The target is a bacterial nitroreductase.

Target sequence: MTAIGWNQKTIEEFHAKQGRGVGPWRDNLLLLTAKGVKSGDEITTPLVFRKDGDHYVVVASKGGAPHHPQWLHNLEANPIVEIELAKDGGTETFKAKAKPIMSGPERDRLYEHLSEVWPGFRDYQQRTERTIPVVVLERVPG

Starting nanobody binder, numbered sequentially along the chain: QVQLQESGGGLVQAGGSLRLSCAASGNTYALDDAGWYRQAPGKEREFVAAILFSGTTFYADSVKGRFTISRDNAKNTVYLQMNSLKPEDTAVYYCASFAEEYWGQGTQVTVSS

Structure prediction before any mutation:
Amino acid sequence: MTAIGWNQKTIEEFHAKQGRGVGPWRDNLLLLTAKGVKSGDEITTPLVFRKDGDHYVVVASKGGAPHHPQWLHNLEANPIVEIELAKDGGTETFKAKAKPIMSGPERDRLYEHLSEVWPGFRDYQQRTERTIPVVVLERVPG
Amino acid sequence: QVQLQESGGGLVQAGGSLRLSCAASGNTYALDDAGWYRQAPGKEREFVAAILFSGTTFYADSVKGRFTISRDNAKNTVYLQMNSLKPEDTAVYYCASFAEEYWGQGTQVTVSS
């Protein structure tokens, strides 16, 4: 199954369960929708997240692969994204400004913060020489 | 590209056991974070079990206590031991690499009453 088919099945489960109890990630997924740099089409990616203060944080891992995932490139080109996550018995959808943090102590802190909910991230960083970026998602006021 | 090959499926009577295997080739880390999904005819593919590099395991409620996931790093292989099988366990079982975001081709398990 292709990477697109993998994501589509996870997105279907996310919607069926309103963002809760999804696969092994349970309640720790959000859906990020960004405009594709090549096609211009909106592309939705399920991502493990954690809240940090008033922001949401995800990582641009691809299981420790040597190259950054396409969704990171998409949001670098179009940093206003749409986020869907579980809230109050349903889901909430809102616009957010995406800010990648490519390296440094704040990246390290946030990466470890996320590794607490998905320990596999520690393994992924060890598998690659690239520093896996984190992305901070700040809600855009309505 | 990683390749995942499932084996061990077959026909078994209710109450019986099967052990599924998933061997990876193409890299040595594809099964460090691995799992099993299944899809019965006319149903959505559903999560069954996962094992992380640390050894942490996860199970769907419907299989907890009956199925056990394990990994043999020397053989680059993940196993699913399925005990106390029921007809509702009938499905194609797919090995999954969470690290590579990839599925195997599947192996059929059929549990007769």

Every structure and every effect on binding described here comes from computation, not experiment.

## Round 1: positions 53, 58 and 96

The binder takes three edits: Phe53 to Tyr and Phe58 to Glu in CDR2, and Ala96 to Leu in CDR3. Phe53 rests against target Asp123, Phe58 against Pro24 and Trp118, and Ala96 against Trp6. Is predicted binding lower or higher than for the starting design?

Much lower, and the binder cannot be placed reliably. Putting a charge against two nonpolar rings may be costly, but the three effects cannot be separated.

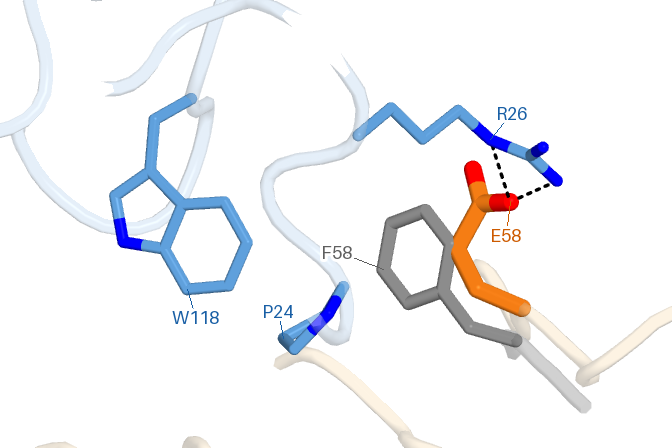
Phe58 to Glu near target Pro24, Arg26 and Trp118, with the old side chain gray, the new one orange and target residues blue. These views use one predicted model apiece and draw its polar contacts as dashes; the text counts only contacts that most of the models share.

## Round 2: positions 50, 96 and 101

The starting design remains the current lead. Its Ala50 only grazes target Pro24, while Ala96 and Glu101 lie against Trp6. What effect do Ala50 to Val, Ala96 to Glu and Glu101 to Tyr have?

An unfavourable one: predicted binding suffers, and no dependable pose emerges. All three side chains grow, so crowding is one possibility.

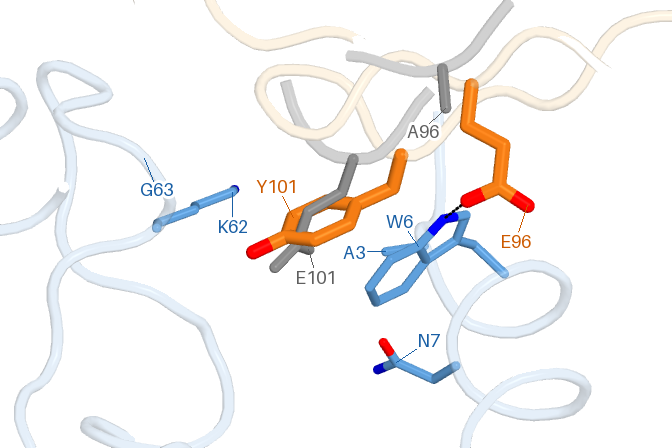
Glu101 to Tyr and Ala96 to Glu, with target Ala3, Trp6, Asn7, Lys62 and Gly63.

## Round 3: positions 50 and 99

Binder Ala50 in CDR2 brushes target Pro24, and Ala99 in CDR3 brushes Arg127. What is the expected outcome of Ala50 to Asn with Ala99 to His?

Binding is likely impaired relative to the current lead, and the pose is uncertain. These lightly touching positions may have little room for larger polar groups.

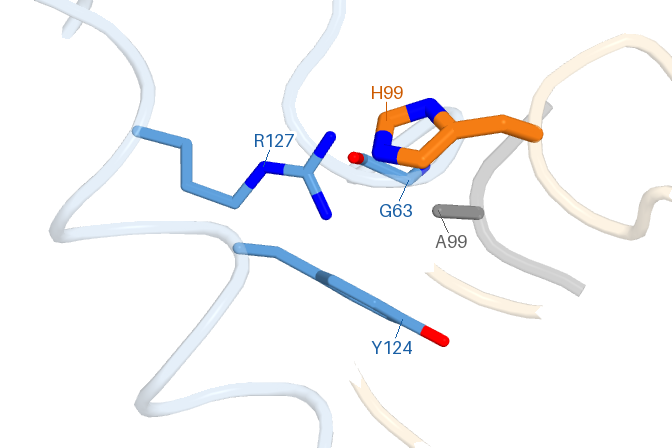
Ala99 to His, with target Gly63, Tyr124 and Arg127.

## Round 4: positions 53 and 98

Binder Phe53 contacts target Asp123, and Phe98 in CDR3 nestles against Trp6, Pro24 and Trp25. Do Phe53 to Leu and Phe98 to Ser enhance predicted affinity?

No, it is diminished, with no trustworthy placement. Serine could hardly fill the space among those target rings, although the edit at 53 may also contribute.

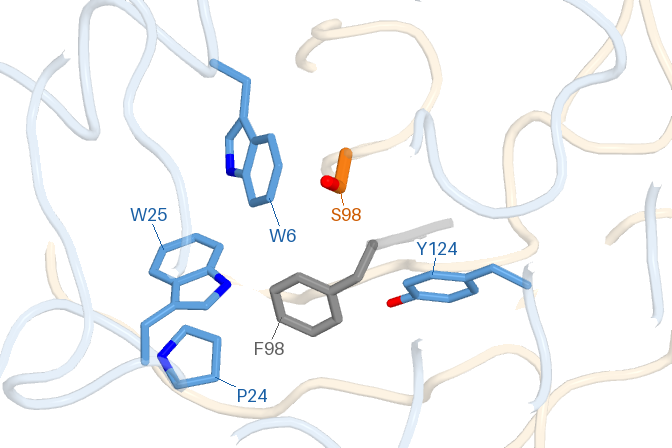
Phe98 to Ser, with target Trp6, Pro24, Trp25 and Tyr124.

## Round 5: positions 33, 97 and 98

Binder Asp33 in CDR1 touches and hydrogen-bonds to target Tyr124, forms a salt bridge with Arg127 and sits near the like-charged Asp123. Ser97 skims Trp6, and Phe98 meets Trp6, Pro24 and Trp25. True or false: with Asp33 to Ser, Ser97 to Arg and Phe98 to Leu, the binder no longer matches the current lead?

True, it is predicted to bind far less well, and its position is unresolved. Losing the ring at 98 is one of several possible causes.

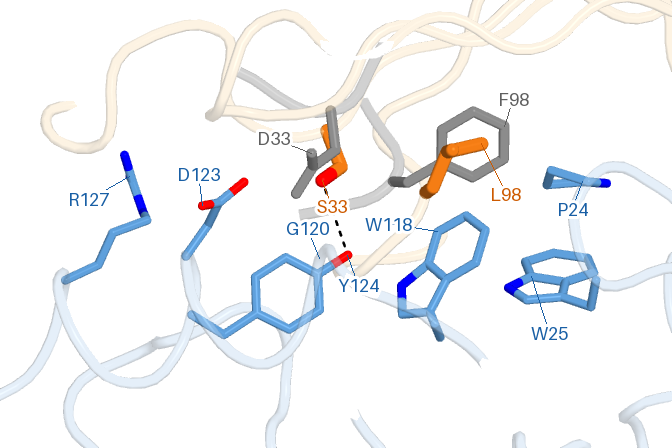
Phe98 to Leu and Asp33 to Ser, with target Pro24, Trp25, Trp118, Asp123, Tyr124 and Arg127.

## Round 6: positions 53, 97 and 102

Binder Phe53 leans on target Asp123, while Ser97 and Tyr102 make only glancing contact with Trp6. Is binding lower or higher after Phe53 to Ser, Ser97 to Val and Tyr102 to Pro?

Much lower, by prediction, without a settled pose. Proline restricts the backbone and might distort CDR3, while serine leaves less surface at 53.

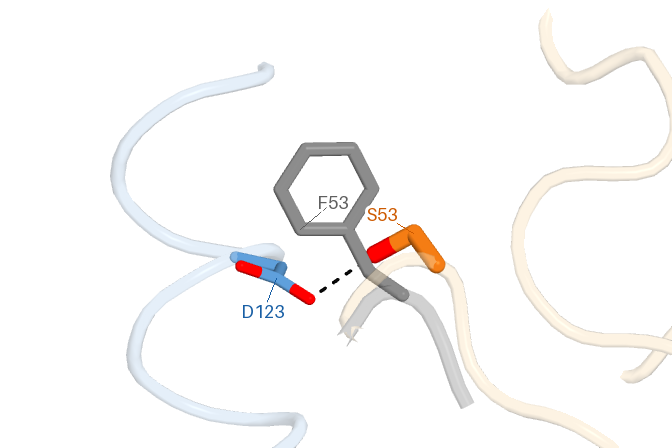
Phe53 to Ser beside target Asp123.

## Round 7: positions 96, 98 and 101

Binder Ala96, Phe98 and Glu101 all contact target Trp6, and Phe98 also reaches Pro24 and Trp25. How do Ala96 to Val, Phe98 to Lys and Glu101 to Trp affect binding?

Very unfavourably, in the model, which finds no convincing arrangement. Lysine would bring a charge into a nonpolar cluster, and the other two edits add bulk beside it.

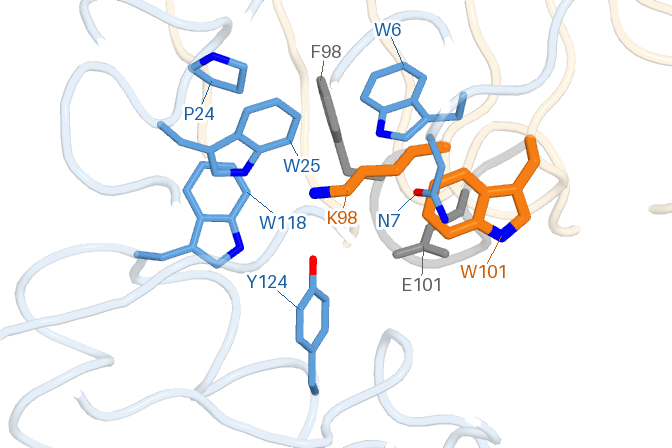
Phe98 to Lys and Glu101 to Trp, with target Trp6, Asn7, Pro24, Trp25, Trp118 and Tyr124.

## Round 8: positions 29 and 52

Binder Tyr29 in CDR1 has no lasting target contact, and Leu52 in CDR2 lies against target Trp118 and Pro119. What should we expect from Tyr29 to Arg with Leu52 to Asp?

Binding is likely comparable, and the current lead stays. Arg29 hydrogen-bonds to the backbone of target Gly64 but lies against the like-charged Arg127. Asp52 keeps Trp118 and trades Pro119 for Gly120, hydrogen-bonding to its backbone. Binder Asp33 loses its salt bridge but also its unfavourable neighbour Asp123, so gains and losses may cancel.

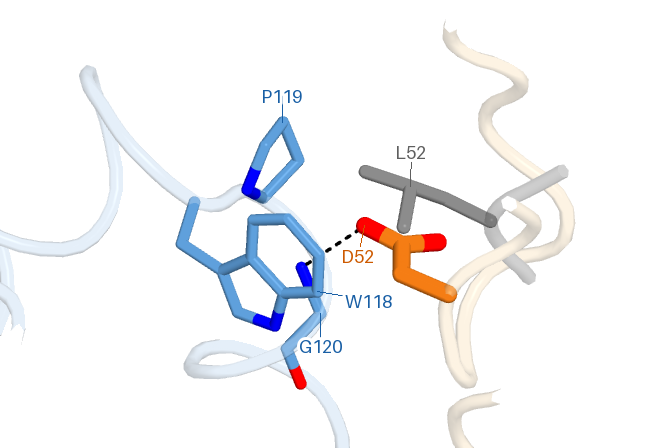
Leu52 to Asp, with target Trp118, Pro119 and Gly120.

## Round 9: position 58

Binder Phe58 sits against target Pro24 and Trp118. Does Phe58 to Tyr enhance affinity?

No, predicted affinity is comparable, and the edit is not kept. Tyr58 only lightly touches Pro24, Trp118 and Pro119. Keeping a ring seems sufficient, with no evident benefit from the hydroxyl.

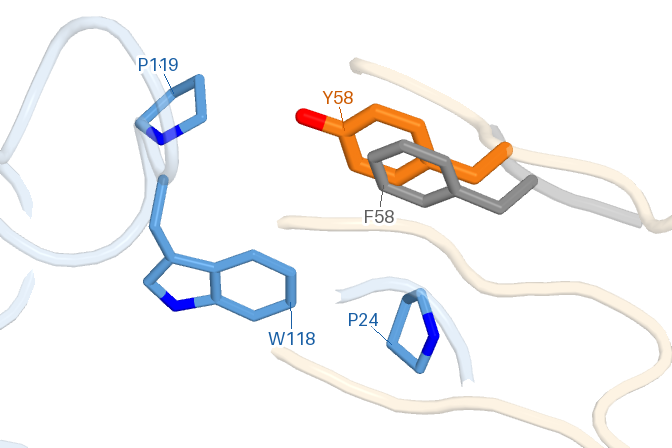
Phe58 to Tyr, with target Pro24, Trp118 and Pro119.

## Round 10: position 98

Binder Phe98 contacts target Trp6, Pro24 and Trp25. True or false: Phe98 to Asn alone leaves the binder behind the current lead?

True, predicted binding falls sharply and no reliable pose remains. This single edit shows that position 98 matters by itself. A small polar amide probably cannot replace a broad nonpolar face.

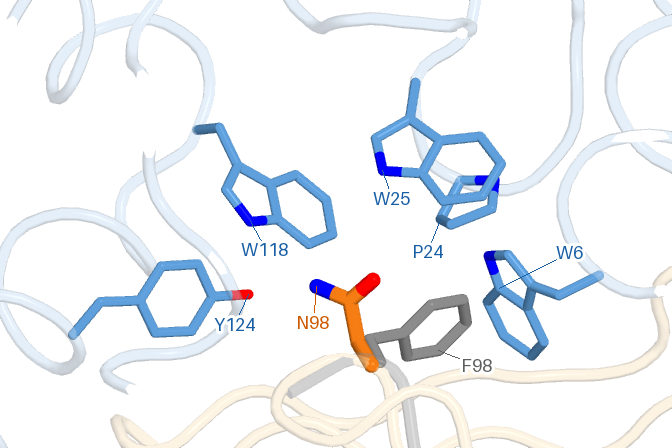
Phe98 to Asn, laid onto the earlier design's pose, with target Trp6, Pro24, Trp25, Trp118 and Tyr124.

## Round 11: another residue at 98

Phe98 to His changes the same binder ring, beside target Trp6, Pro24 and Trp25. Is predicted binding lower or higher?

Far lower, and the placement is again doubtful. Histidine is aromatic but smaller and more polar, which suggests that a ring alone is not enough.

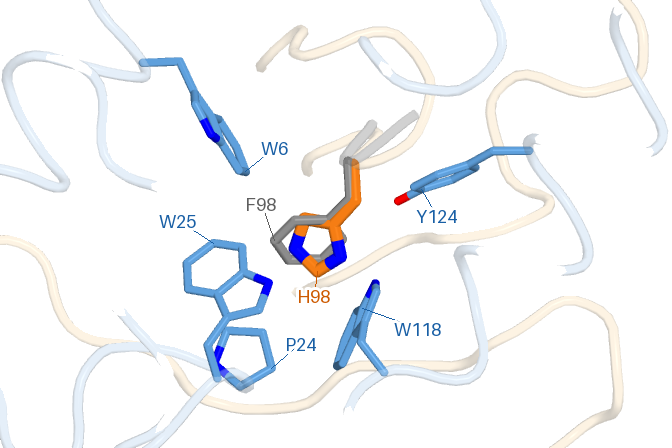
Phe98 to His, with target Trp6, Pro24, Trp25, Trp118 and Tyr124.

## Round 12: positions 33 and 53

Binder Asp33 bonds with target Tyr124 and Arg127 and lies near Asp123, which Phe53 touches. What is the effect of Asp33 to Asn with Phe53 to Tyr?

Unfavourable: computed binding suffers. Both edits are conservative, and with no secure pose there are no contacts to explain the loss.

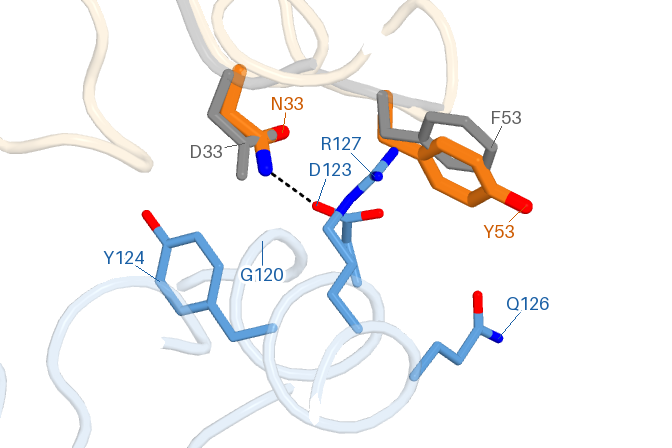
Asp33 to Asn and Phe53 to Tyr, with target Gly120, Asp123, Tyr124, Gln126 and Arg127.

## Round 13: positions 53 and 101

Binder Phe53 rests on target Asp123, and Glu101 on Trp6. What is the expected outcome of Phe53 to Arg with Glu101 to Phe?

Binding is likely improved, and this variant becomes the current lead. Arg53 lies against Asp123, a plausible charge match, although the positive Arg127 is also close. Phe101 touches target Ala3 and Trp6. Binder Phe98 gains Trp118, while Asp33 loses its salt bridge. Either edit could account for the gain.

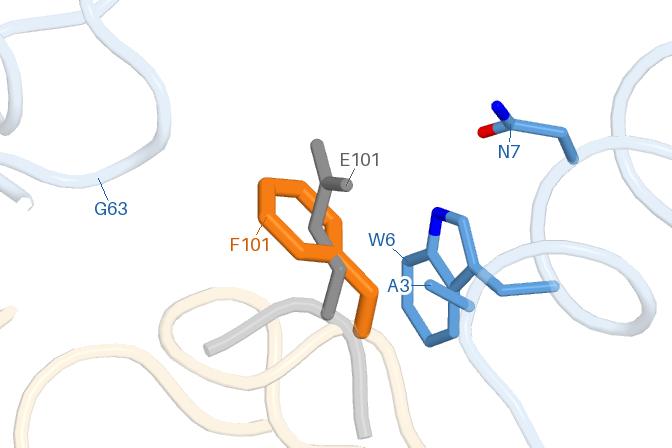
Glu101 to Phe, with target Ala3, Trp6, Asn7 and Gly63.

## Round 14: positions 96 and 97

Binder Ala96 sits against target Trp6, which Ser97 just brushes. Do Ala96 to Ser and Ser97 to Gln enhance affinity over the new lead?

No, predicted affinity is greatly diminished. Ser96 only grazes Trp6, Gln97 makes no lasting contact, and binder Phe98 loses Trp118. Together the edits appear to loosen the fit of CDR3.

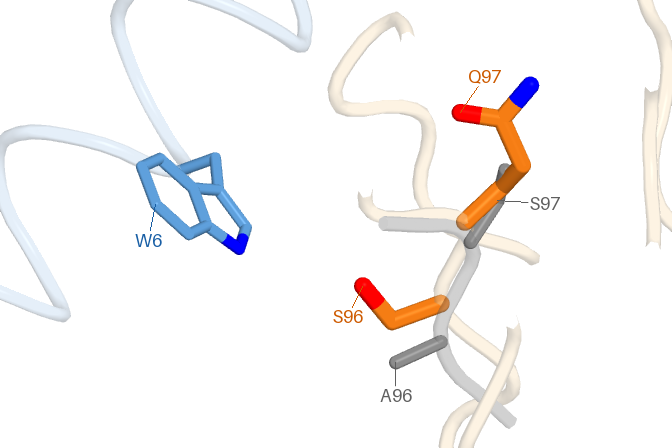
Ala96 to Ser and Ser97 to Gln beside target Trp6.

## Round 15: position 52

Binder Leu52 contacts target Trp118 and Pro119. True or false: with Leu52 to Trp, the binder falls short of the current lead?

True, it is predicted to bind much less well. Trp52 reaches target Pro24, Trp118 and Tyr124, hydrogen-bonding to the last. Binder Asp33 regains its salt bridge, and Ser54 adds a backbone hydrogen bond with target Asp123. Yet position 52 loses Pro119, and Phe98 loses Trp118. The bulky ring may disturb packing that matters more than the added bonds.

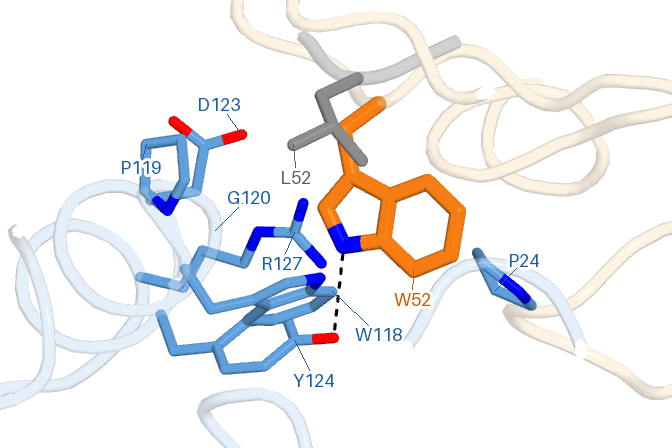
Leu52 to Trp, with target Pro24, Trp118, Pro119, Gly120, Asp123, Tyr124 and Arg127.

## Round 16: positions 58 and 98

Binder Phe58 touches target Pro24 and Trp118, and Phe98 touches both of those plus Trp6 and Trp25. Is binding lower or higher after Phe58 to Tyr and Phe98 to Tyr?

Lower, the model predicts. Tyr58 keeps its partners, but Tyr98 loses Trp118. Binder Asp33 swaps its hydrogen bond to Tyr124 for the Arg127 salt bridge, and Arg53 hydrogen-bonds to target Gln126. Tyr58 was neutral in the earlier lead, so suspicion falls on the hydroxyl at 98.

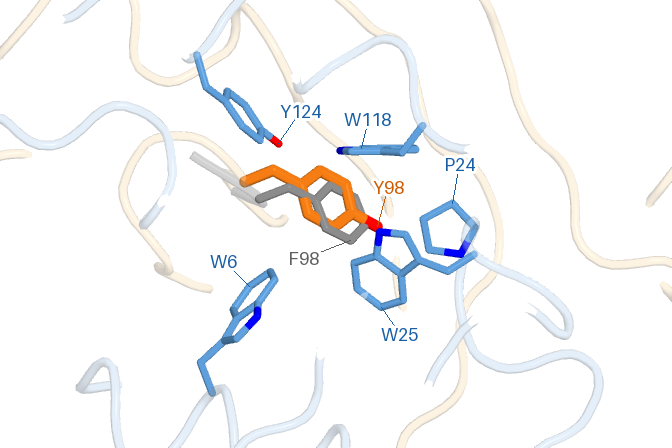
Phe98 to Tyr, with target Trp6, Pro24, Trp25, Trp118 and Tyr124.

## Round 17: position 33

Binder Asp33 touches and hydrogen-bonds to target Tyr124, close to the negative Asp123. What does Asp33 to Asn do by itself?

It is favourable: predicted binding improves, and the edit joins the current lead. Asn33 hydrogen-bonds to Asp123, probably turning repulsion into attraction. Binder Phe98 gains a backbone hydrogen bond with Tyr124 and Glu100 a salt bridge with Arg127, while Phe101 loses Ala3. The same edit accompanied a loss in round 12, with tyrosine at 53 and glutamate at 101, so context seems to matter.

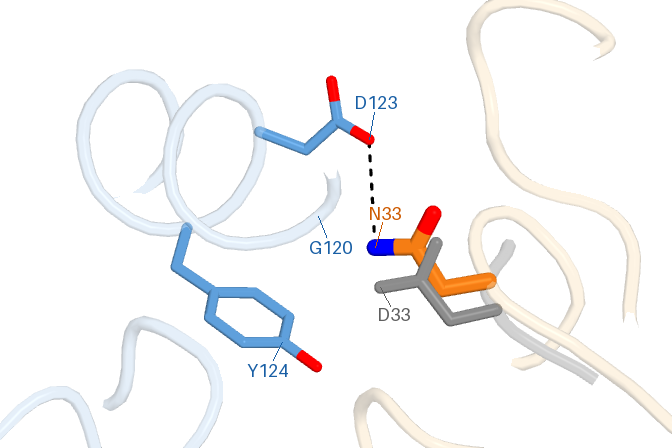
Asp33 to Asn, with target Gly120, Asp123 and Tyr124.

## Round 18: positions 54, 101 and 102

Binder Ser54 has no stable target contact, Phe101 now meets target Trp6, Lys62 and Gly63, and Tyr102 meets Met1. What is expected from Ser54 to Asp, Phe101 to Glu and Tyr102 to Thr?

Binding is likely improved, and all three edits are kept. Asp54 skims Pro119, the restored Glu101 lies against Trp6, and Thr102 grazes it. Binder Arg53 forms a salt bridge with target Asp123, and Arg45 contacts Lys9. However, the new bonds from Phe98 and Glu100 disappear, and binder Asp32 approaches the like-charged Asp123. The Arg53 bridge may help, but the contacts do not clearly explain the gain.

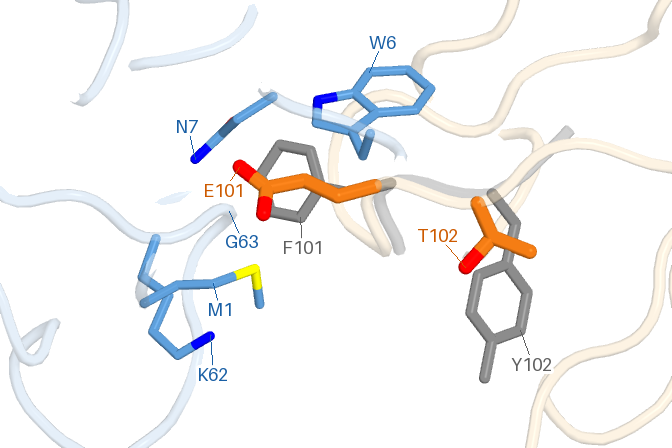
Phe101 to Glu and Tyr102 to Thr, with target Met1, Trp6, Asn7, Lys62 and Gly63.

## What the target wants

The round 18 design is the best overall, with a confidently modelled interface and far better predicted binding than the start. It carries Asp33 to Asn, Phe53 to Arg, Ser54 to Asp and Tyr102 to Thr.

Final sequence: QVQLQESGGGLVQAGGSLRLSCAASGNTYALDNAGWYRQAPGKEREFVAAILRDGTTFYADSVKGRFTISRDNAKNTVYLQMNSLKPEDTAVYYCASFAEETWGQGTQVTVSS

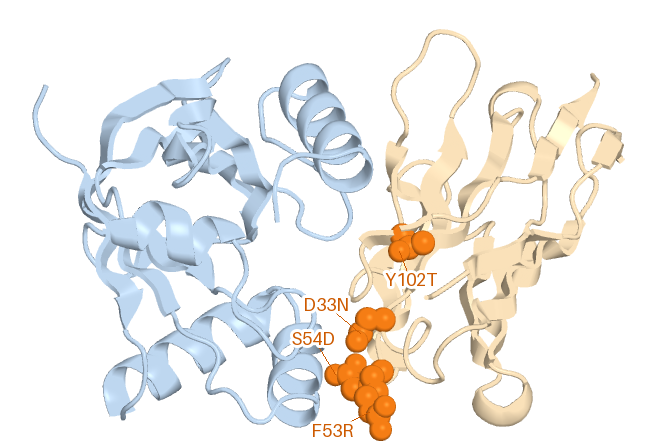
The final complex, with the target pale blue, the binder pale orange and side chains that differ from the start as orange spheres.

The predictions favour a nonpolar core built around binder Phe98, set against target Trp6, Pro24, Trp25 and Trp118. Binder Ala96, Glu101 and framework Trp103 also contact Trp6. Framework Phe47 covers target Gly23 and Pro24, a ring at 58 meets Pro24 and Trp118, and a moderately sized residue such as Leu52 suits Trp118 and Pro119.

At target Asp123, they favour a neutral hydrogen-bond donor at binder position 33 alongside a positive Arg53. The starting salt bridges to target Arg127 appear dispensable, as does a ring at 101.

They argue against smaller or more polar residues at 98 and against tryptophan at 52. Every variant that changes Ala96 or Ser97 also fares worse, though always with other edits present. Extra hydrogen bonds are not expected to make up for disturbing the nonpolar core.